Mutations at the interface between a minibinder and a DUF6306 domain-containing protein

The binder covers a mostly helical surface of the target, a DUF6306 domain-containing protein from Pseudomonadaceae. On this surface, alanines, leucines, a cysteine and a histidine lie among longer polar and charged side chains, including several arginines. The binder is a 63-residue miniprotein that meets it with its first and third helices and a loop. All structures and binding outcomes described here come from computation rather than experiment.

Target sequence: MNNNEREALIAAFNELLAAERAGAQVAAASLKEVQSEAQRSVLQQIHRGEADSCRRLRDCLLQMGAEPTRERGAFYEKCMAIPDLVERLKLVDRGQQWVIRKLEALLPQLGDPRLREEMEAVLVTHRDNSHDYAARAGQL

Starting binder sequence: MDEDEFEQKFFDLLLELQENGKSEAAARKFLKFAKENGNESQYYRAIMSIEMVFDEDVEDLLK

This is the structural model for those sequences.
Amino acid sequence: MNNNEREALIAAFNELLAAERAGAQVAAASLKEVQSEAQRSVLQQIHRGEADSCRRLRDCLLQMGAEPTRERGAFYEKCMAIPDLVERLKLVDRGQQWVIRKLEALLPQLGDPRLREEMEAVLVTHRDNSHDYAARAGQL
Amino acid sequence: MDEDEFEQKFFDLLLELQENGKSEAAARKFLKFAKENGNESQYYRAIMSIEMVFDEDVEDLLK
């Protein structure tokens, strides 16, 4: 992997990490607004998946000798500007779908088996969580 | 402790931490819970959650 390819991959991992940090923080910040067990369960599942994804992305960046970002980007503020929790969760799920698309594009480019294994786990988690969200969305 | 019970208590403690801001007492309570009742991944999740509330490294803060 040449230096330009390495820098592009680091940038992609940090972009994903910022999104995952934002999603985890949105889920945590939304806890006080919960009005049902269905809403609480969705938030718990999202927070768990986003936090596990943060860990895996951080580990990948550290393996590459890169500094993991502490940024959460504009996504956190965009979500929290939506006052209705049900509507906010729709945007959060669009974020999960964005991660899925990014990983589907990224995975074929990953030659390192450790990086590939970690990102496959992130992809599976997001597919499962978005699928479970979609199945429950009408009941939120 | 089963996973559903862990998740409910985890989120109750996270809400408590958020409401108390940069409270070292709330953070220590949360870490103790996760260390005693969680696996390594769940403990990392607690550390990360506190770091996000405090906006700083927890390990240096809670020695």
């Amino acid at each position: 992997m040449n230096n330009n390819e390495r820098e592009a991959l680091i940038a992609a991992f940090n972009e994903l990490l910022a999104a995952e940090r934002a999603g985890a923080q949105v889920a945590a910040a939304s806890l006080k607004e919960v009005q049902s067990e269905a809403q609480r369960s969705v938030l718990q599942q999202i927070h768990r998946g986003e936090a596990d994804s943060c860990r895996r992305l951080r580990d990948c960046l550290l393996q590459m000798g890169a500094e993991p970002t502490r940024e959460r980007g504009a996504f956190y503020e965009k979500c929290m500007a939506i006052p209705d929790l049900v509507e906010r969760l729709k945007l959060v799920d669009r974020g999960q779908q964005w991660v899925i698309r990014k990983l589907e594009a990224l995975l074929p480019q990953l030659g390192d088996p450790r990086l590939r294994e970690e990102m496959e786990a992130v992809l599976v988690t997001h597919r499962d969580n978005s699928h479970d969200y979609a199945a429950r969305a009408g009941q939120l | 402790m089963d996973e559903d019970e862990f998740e409910q208590k985890f989120f109750d403690l996270l809400l408590e931490l958020q409401e108390n801001g940069k409270s070292e007492a709330a953070a220590r309570k949360f870490l103790k819970f996760a260390k005693e009742n969680g696996n390594e991944s769940q403990y990392y999740r607690a550390i990360m959650s506190i770091e996000m509330v405090f906006d700083e490294d927890v390990e240096d803060l809670l020695k």

The first mutant changes glutamate 7 to aspartate in binder helix 1, where Glu7 forms a salt bridge with target Arg48. Carrying this mutation, the binder is predicted to attach about as firmly as the starting design. Asp7 keeps the bridge, which suggests that either length of acidic side chain can reach the arginine. The mutation is not retained.

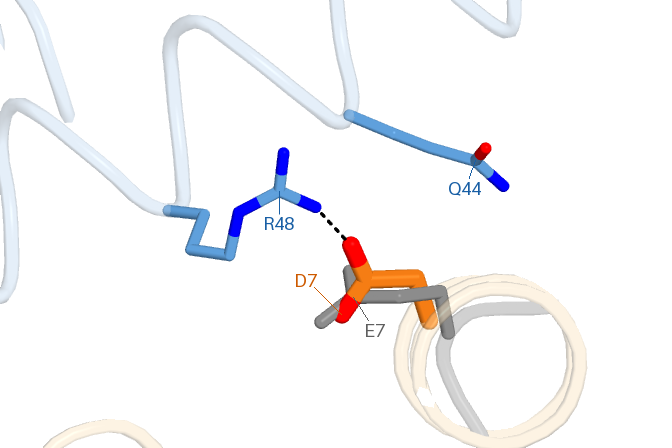
Glutamate 7 to aspartate beside target Gln44 and Arg48, with the old side chain in gray, the new one in orange and target residues in blue. Dashes in these pictures mark polar contacts in a single prediction; the text follows the consensus of the predictions, so the two can differ.

The next mutation is tyrosine 44 to phenylalanine in binder helix 3, where the tyrosine rests against target Arg55. The predicted binding outcome, relative to the starting design, is a gain, and this mutant becomes the best design so far. Phe44 contacts target Cys54 and Arg58 as well as Arg55, while binder Ser41 gains a hydrogen bond to target Asp52. The ring may settle better against the cysteine and the arginine side chains in this design, although that need not mean a hydroxyl is harmful in itself.

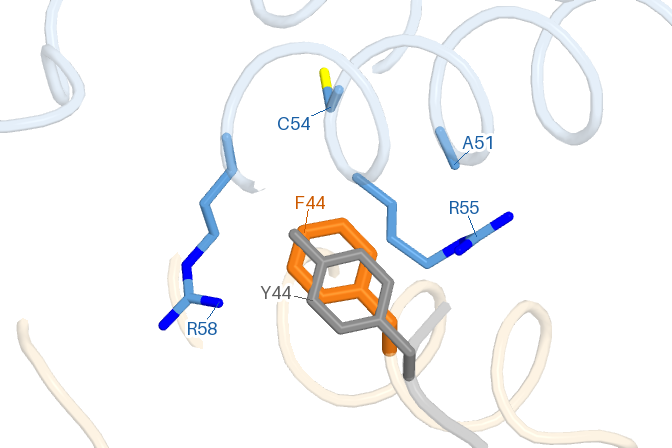
Tyrosine 44 to phenylalanine, with target Ala51, Cys54, Arg55 and Arg58.

Phenylalanine 11 to tyrosine alters a helix 1 ring that lies against target Leu31, Leu43, Gln44 and His47. When binding is modelled for this mutant, the result is a gain over the best design so far, and Tyr11 is carried forward. It stays against Leu31, Gln44 and His47 and adds hydrogen bonds to the Gln44 backbone and to His47. These bonds probably outweigh the contacts lost, which include those of binder Gln8 and Asp12 with target Arg40 and of binder Phe10 with target His47.

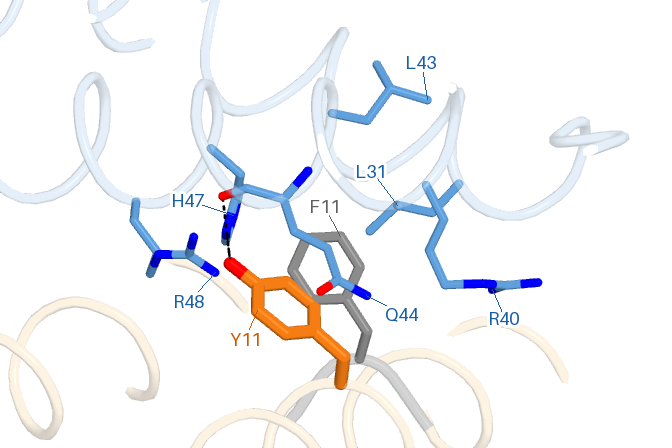
Phenylalanine 11 to tyrosine, with target residues including Leu31, Gln44 and His47.

Serine 49 to aspartate replaces a helix 3 residue that only grazes target His47. This mutation has a roughly neutral influence on predicted binding and is set aside. Asp49 hydrogen-bonds to His47, but binder Glu7 loses its bridge to target Arg48, and binder Met52 shifts from target Arg21 to Tyr76. The gains and losses may cancel.

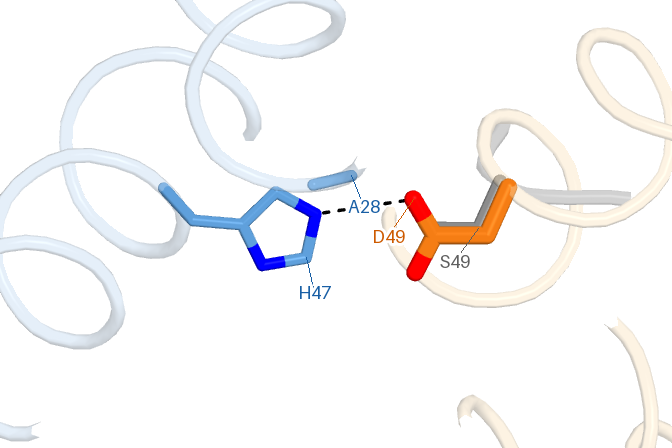
Serine 49 to aspartate, with target Ala28 and His47.

Arginine 45 to methionine changes a helix 3 side chain that lies along target His47, Arg48 and Ala51. With this mutation applied, binding is expected to be greatly reduced, so Arg45 stays. Met45 still contacts Arg48 and Ala51 but no longer His47. The arginine's reach or its flat, polar tip seems to be worth more than any relief from having a positive charge near target Arg48.

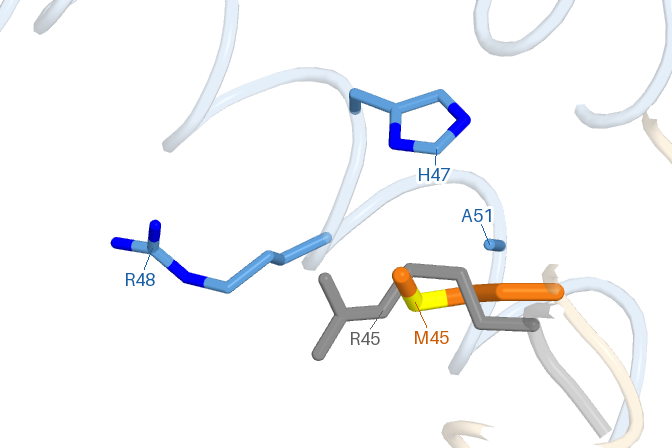
Arginine 45 to methionine, with target His47, Arg48 and Ala51.

A helix 1 mutant combines glutamate 7 to aspartate, phenylalanine 10 to tyrosine and leucine 14 to proline. Beforehand, Glu7 pairs with target Arg48, Phe10 brushes target His47, and Leu14 lightly touches target Ala28 and His47. Carrying these mutations, the binder is predicted to attach far less firmly, and they are discarded. The mutant cannot be placed reliably on the target, so its contacts are unknown. Proline is the likeliest cause, since it lacks the backbone amide hydrogen that a helix needs, but its effect is not isolated.

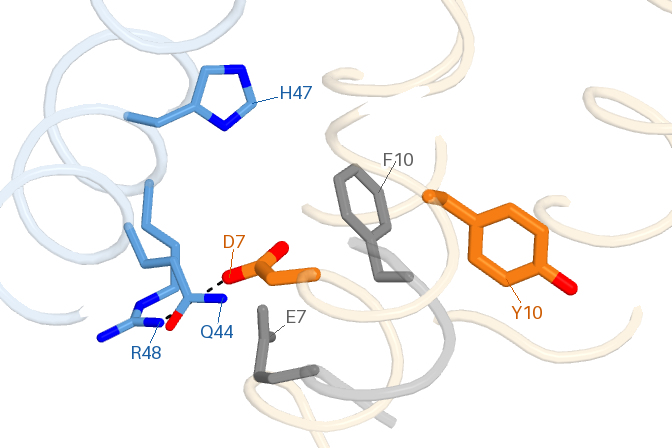
Glutamate 7 to aspartate and phenylalanine 10 to tyrosine, with target Gln44, His47 and Arg48.

Serine 41 to alanine changes the helix 3 residue that hydrogen-bonds to target Asp52. The computed binding outcome, compared with the best design so far, is a wash, and Ser41 remains. Ala41 rests against target Arg55 instead, and binder Glu40 is no longer close to the like charge of target Asp59. Either change may offset the missing hydrogen bond.

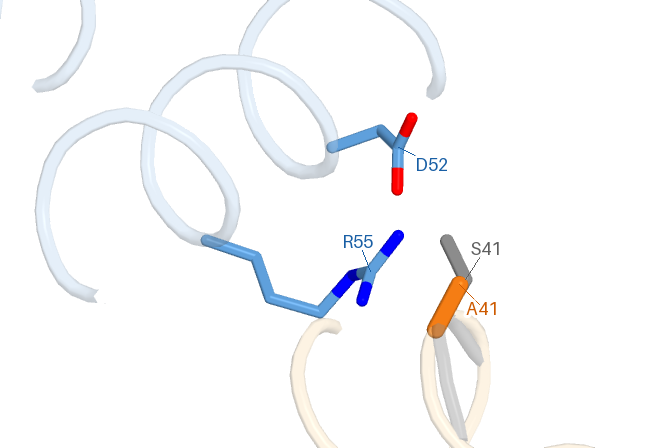
Serine 41 to alanine, with target Asp52 and Arg55.

Aspartate 4 to glutamate lengthens a helix 1 side chain that has no lasting contact with the target. When binding is examined for this mutant, the prediction is parity with the best design so far, which stays unchanged. Glu4 makes no stable contact either, the probable reason that the exchange matters so little.

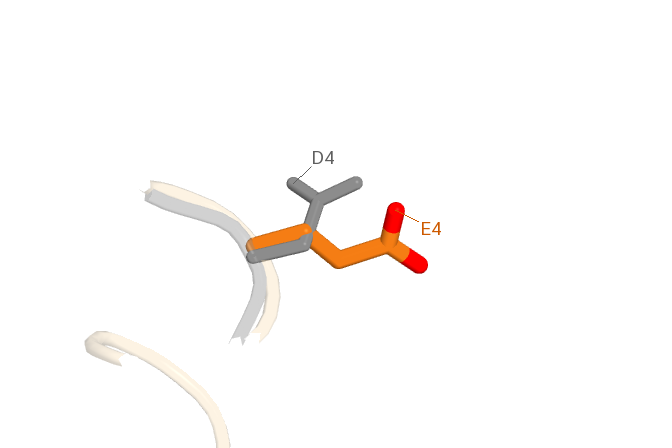
Aspartate 4 to glutamate, with no target residue near enough to be drawn.

Another mutant joins lysine 32 to aspartate, in binder helix 2, with serine 41 to alanine and serine 49 to aspartate. Binder Lys32 has no regular partner on the target, Ser41 bonds to target Asp52, and Ser49 grazes target His47. Together the mutations have little influence on predicted binding and are not kept. Asp32 stays out of contact, Ala41 only brushes target Asp52 and Arg55, and Asp49 bonds to target His47. The bridge from binder Glu7 to target Arg48 is again lost, suggesting the same trade as with Asp49 alone.

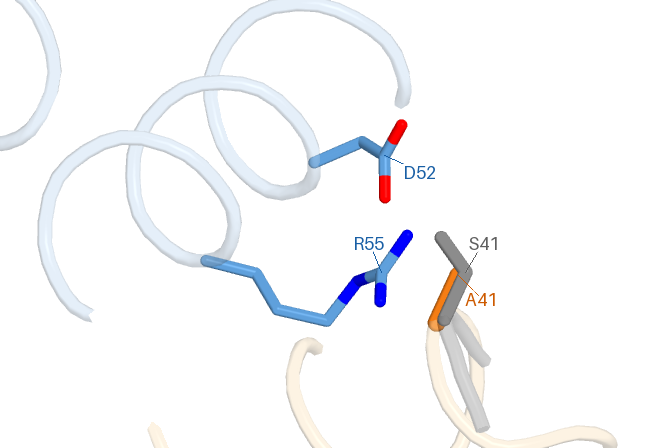
Serine 41 to alanine in the combined mutant, with target Asp52 and Arg55.

Aspartate 57 to glutamate extends the binder loop residue that forms a salt bridge with target Arg70. With this mutation applied, binding is expected to be maintained, and Asp57 stays in place. Glu57 preserves the bridge and also lies against the arginine, so the charge pairing appears to matter more than side-chain length.

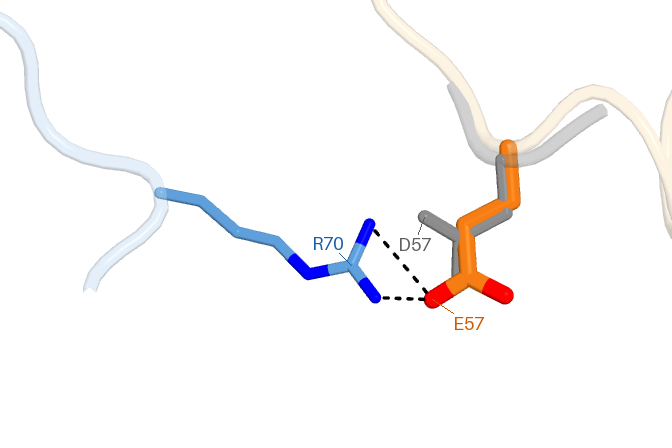
Aspartate 57 to glutamate, with target Arg70.

The next mutant combines tyrosine 11 to leucine, leucine 15 to tyrosine and methionine 52 to tryptophan. In helix 1, Tyr11 contacts target Leu31 and bonds to Gln44 and His47, while Leu15 just reaches target Lys32; in helix 3, Met52 lies against target Arg21 and Gln25. Carrying these mutations, the binder is predicted to attach less firmly, and none is retained. Tyr15 bonds to the backbone of target Leu31 and contacts Lys32, and Trp52 covers target Gln25, Ala28 and Ala29. However, Leu11, now against target Leu31 and Arg40, lacks the tyrosine's hydrogen bonds, and binder Gln18 loses its bond to the target Ala28 backbone. These losses plausibly dominate, though no single mutation can be blamed.

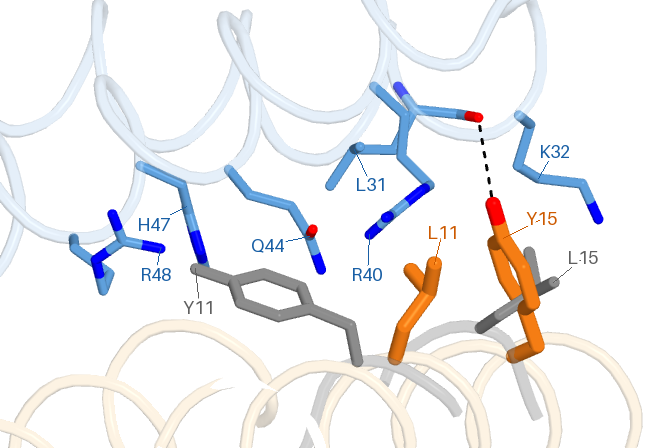
Tyrosine 11 to leucine and leucine 15 to tyrosine, with target residues including Leu31, Lys32, Gln44 and His47.

Leucine 14 to glutamine, methionine 52 to isoleucine and aspartate 57 to arginine are made together. Leu14 skims target Ala28 and His47, Met52 contacts target Arg21 and Gln25, and Asp57 pairs with target Arg70. The predicted outcome, against the best design so far, is a large loss, and the mutant is dropped. Arg57 replaces the salt bridge with a positive charge near target Arg58 and Arg70. Gln14 bonds to target His47 while binder Tyr11 loses its hydrogen bonds, and Ile52 engages target Gln25 but not Arg21. Charge repulsion and the disturbance of Tyr11 are both plausible causes and cannot be separated here.

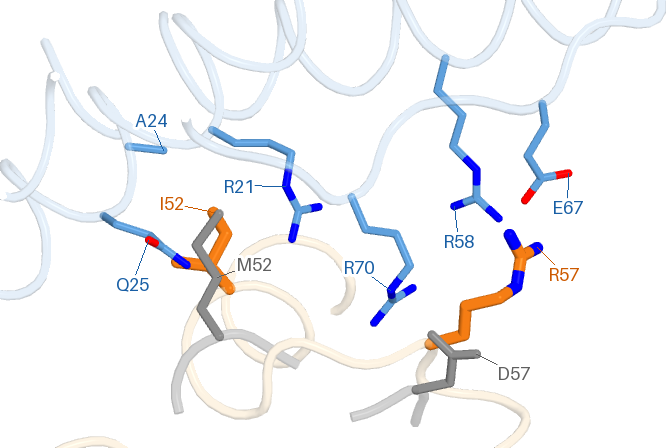
Methionine 52 to isoleucine and aspartate 57 to arginine, with target residues including Arg21, Gln25, Arg58 and Arg70.

Arginine 45 to serine places a small polar residue where the binder contacts target His47, Arg48 and Ala51. When binding is modelled for this mutant, the result is a large loss relative to the best design so far, which keeps Arg45. Ser45 makes only glancing contact with His47 and Ala51. Taken with the methionine result, this suggests that neither polarity nor a long nonpolar chain alone replaces the arginine.

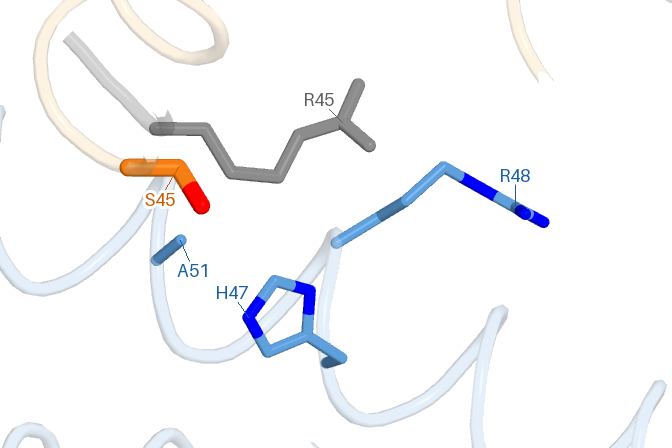
Arginine 45 to serine, with target His47, Arg48 and Ala51.

A further mutant combines glutamate 3 to asparagine, glutamate 24 to lysine and methionine 48 to leucine. The glutamates, in binder helices 1 and 2, have no persistent target contact, whereas Met48 in helix 3 sits against target Ala51 and Cys54. This combination is predicted to favor binding and becomes the best design so far. Leu48 has the same partners as the methionine, Asn3 and Lys24 remain out of contact, and binder Phe10 regains its packing against target His47. The contacts do not clearly explain the gain. A closer fit of leucine or the binder's reduced negative charge could contribute, but neither is tested alone.

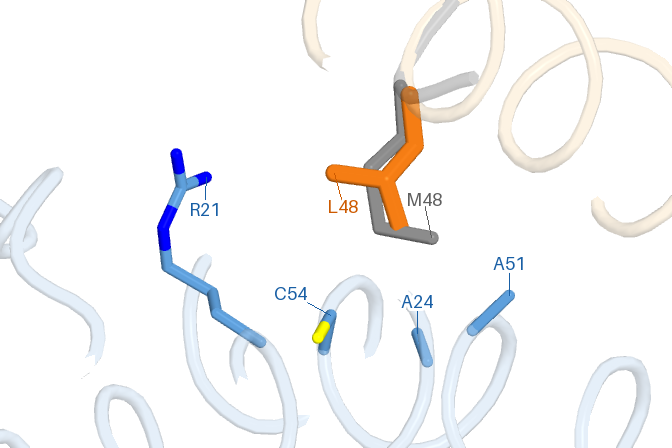
Methionine 48 to leucine, with target Arg21, Ala24, Ala51 and Cys54.

Phenylalanine 44 to tyrosine restores the starting residue at a position now touching target Ala51, Cys54, Arg55 and Arg58. With this mutation applied, predicted binding is about maintained, and Phe44 stays. Tyr44 now contacts Cys54, Arg55 and Arg58, more than it reaches in the starting design. The seating of the ring therefore seems more important than the presence of a hydroxyl.

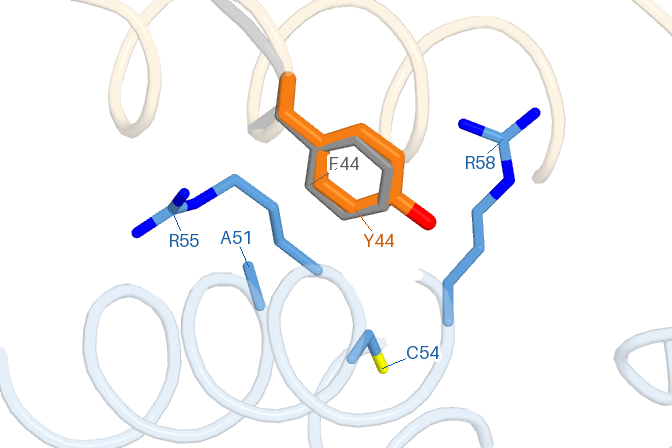
Phenylalanine 44 to tyrosine, with target Ala51, Cys54, Arg55 and Arg58.

Glutamine 18 to histidine is combined with phenylalanine 44 to methionine and glutamate 51 to glutamine. In helix 1, Gln18 bonds to the target Ala28 backbone and touches Lys32; in helix 3, Phe44 covers target Ala51, Cys54, Arg55 and Arg58, and Glu51 brushes target Arg70. Carrying these mutations, the binder is expected to attach less firmly, and they are not adopted. His18 rests on target Ala28 and Ala29 without the hydrogen bond, Met44 retains only target Arg55, and Gln51 has no stable partner. Binder Glu40 also loses a salt bridge to target Arg55. The missing ring and polar contacts may share responsibility.

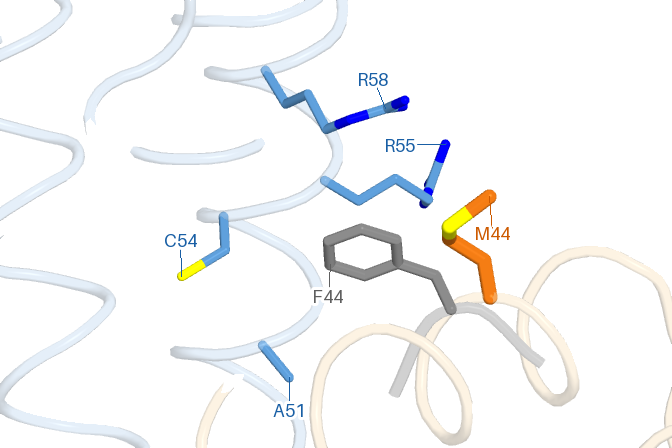
Phenylalanine 44 to methionine, with target Ala51, Cys54, Arg55 and Arg58.

The best design overall carries glutamate 3 to asparagine, phenylalanine 11 to tyrosine, glutamate 24 to lysine, tyrosine 44 to phenylalanine and methionine 48 to leucine. It is predicted to bind far better than the starting design, and its interface is modelled with confidence.

Final binder sequence: MDNDEFEQKFYDLLLELQENGKSKAAARKFLKFAKENGNESQYFRAILSIEMVFDEDVEDLLK

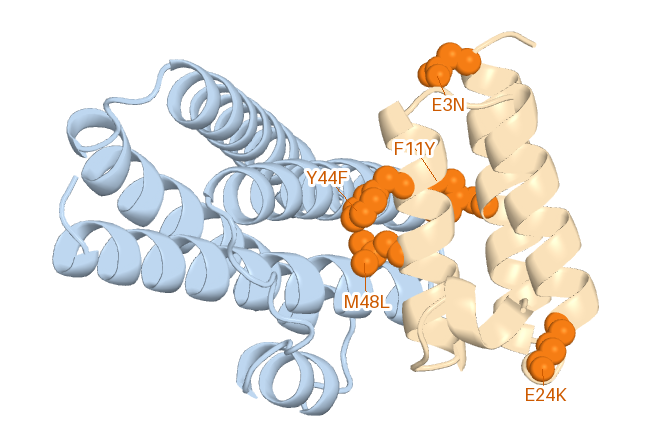
The whole final complex, with the target in pale blue, the binder in pale orange and side chains that differ from the start as orange spheres.

For this target, the predictions favor a binder with tyrosine at position 11, hydrogen-bonding to target Gln44 and His47, and arginine at 45, lying along target His47, Arg48 and Ala51. They favor an aromatic ring at 44 against target Cys54, Arg55 and Arg58, where phenylalanine does at least as well as tyrosine. With support mainly from combined mutations, they also favor leucine at 48 over target Ala51 and Cys54, glutamine at 18 for the target Ala28 backbone, methionine at 52 against target Arg21 and Gln25, and either acidic residue at 57 facing target Arg70. Binder positions 4, 7, 41 and 49 tolerate the single mutations tried, and an added hydrogen bond does not by itself ensure a predicted gain. The predictions argue most directly against methionine or serine at 45 and, less certainly, against proline within helix 1, a positive charge at 57 and changes that cost Tyr11 its hydrogen bonds.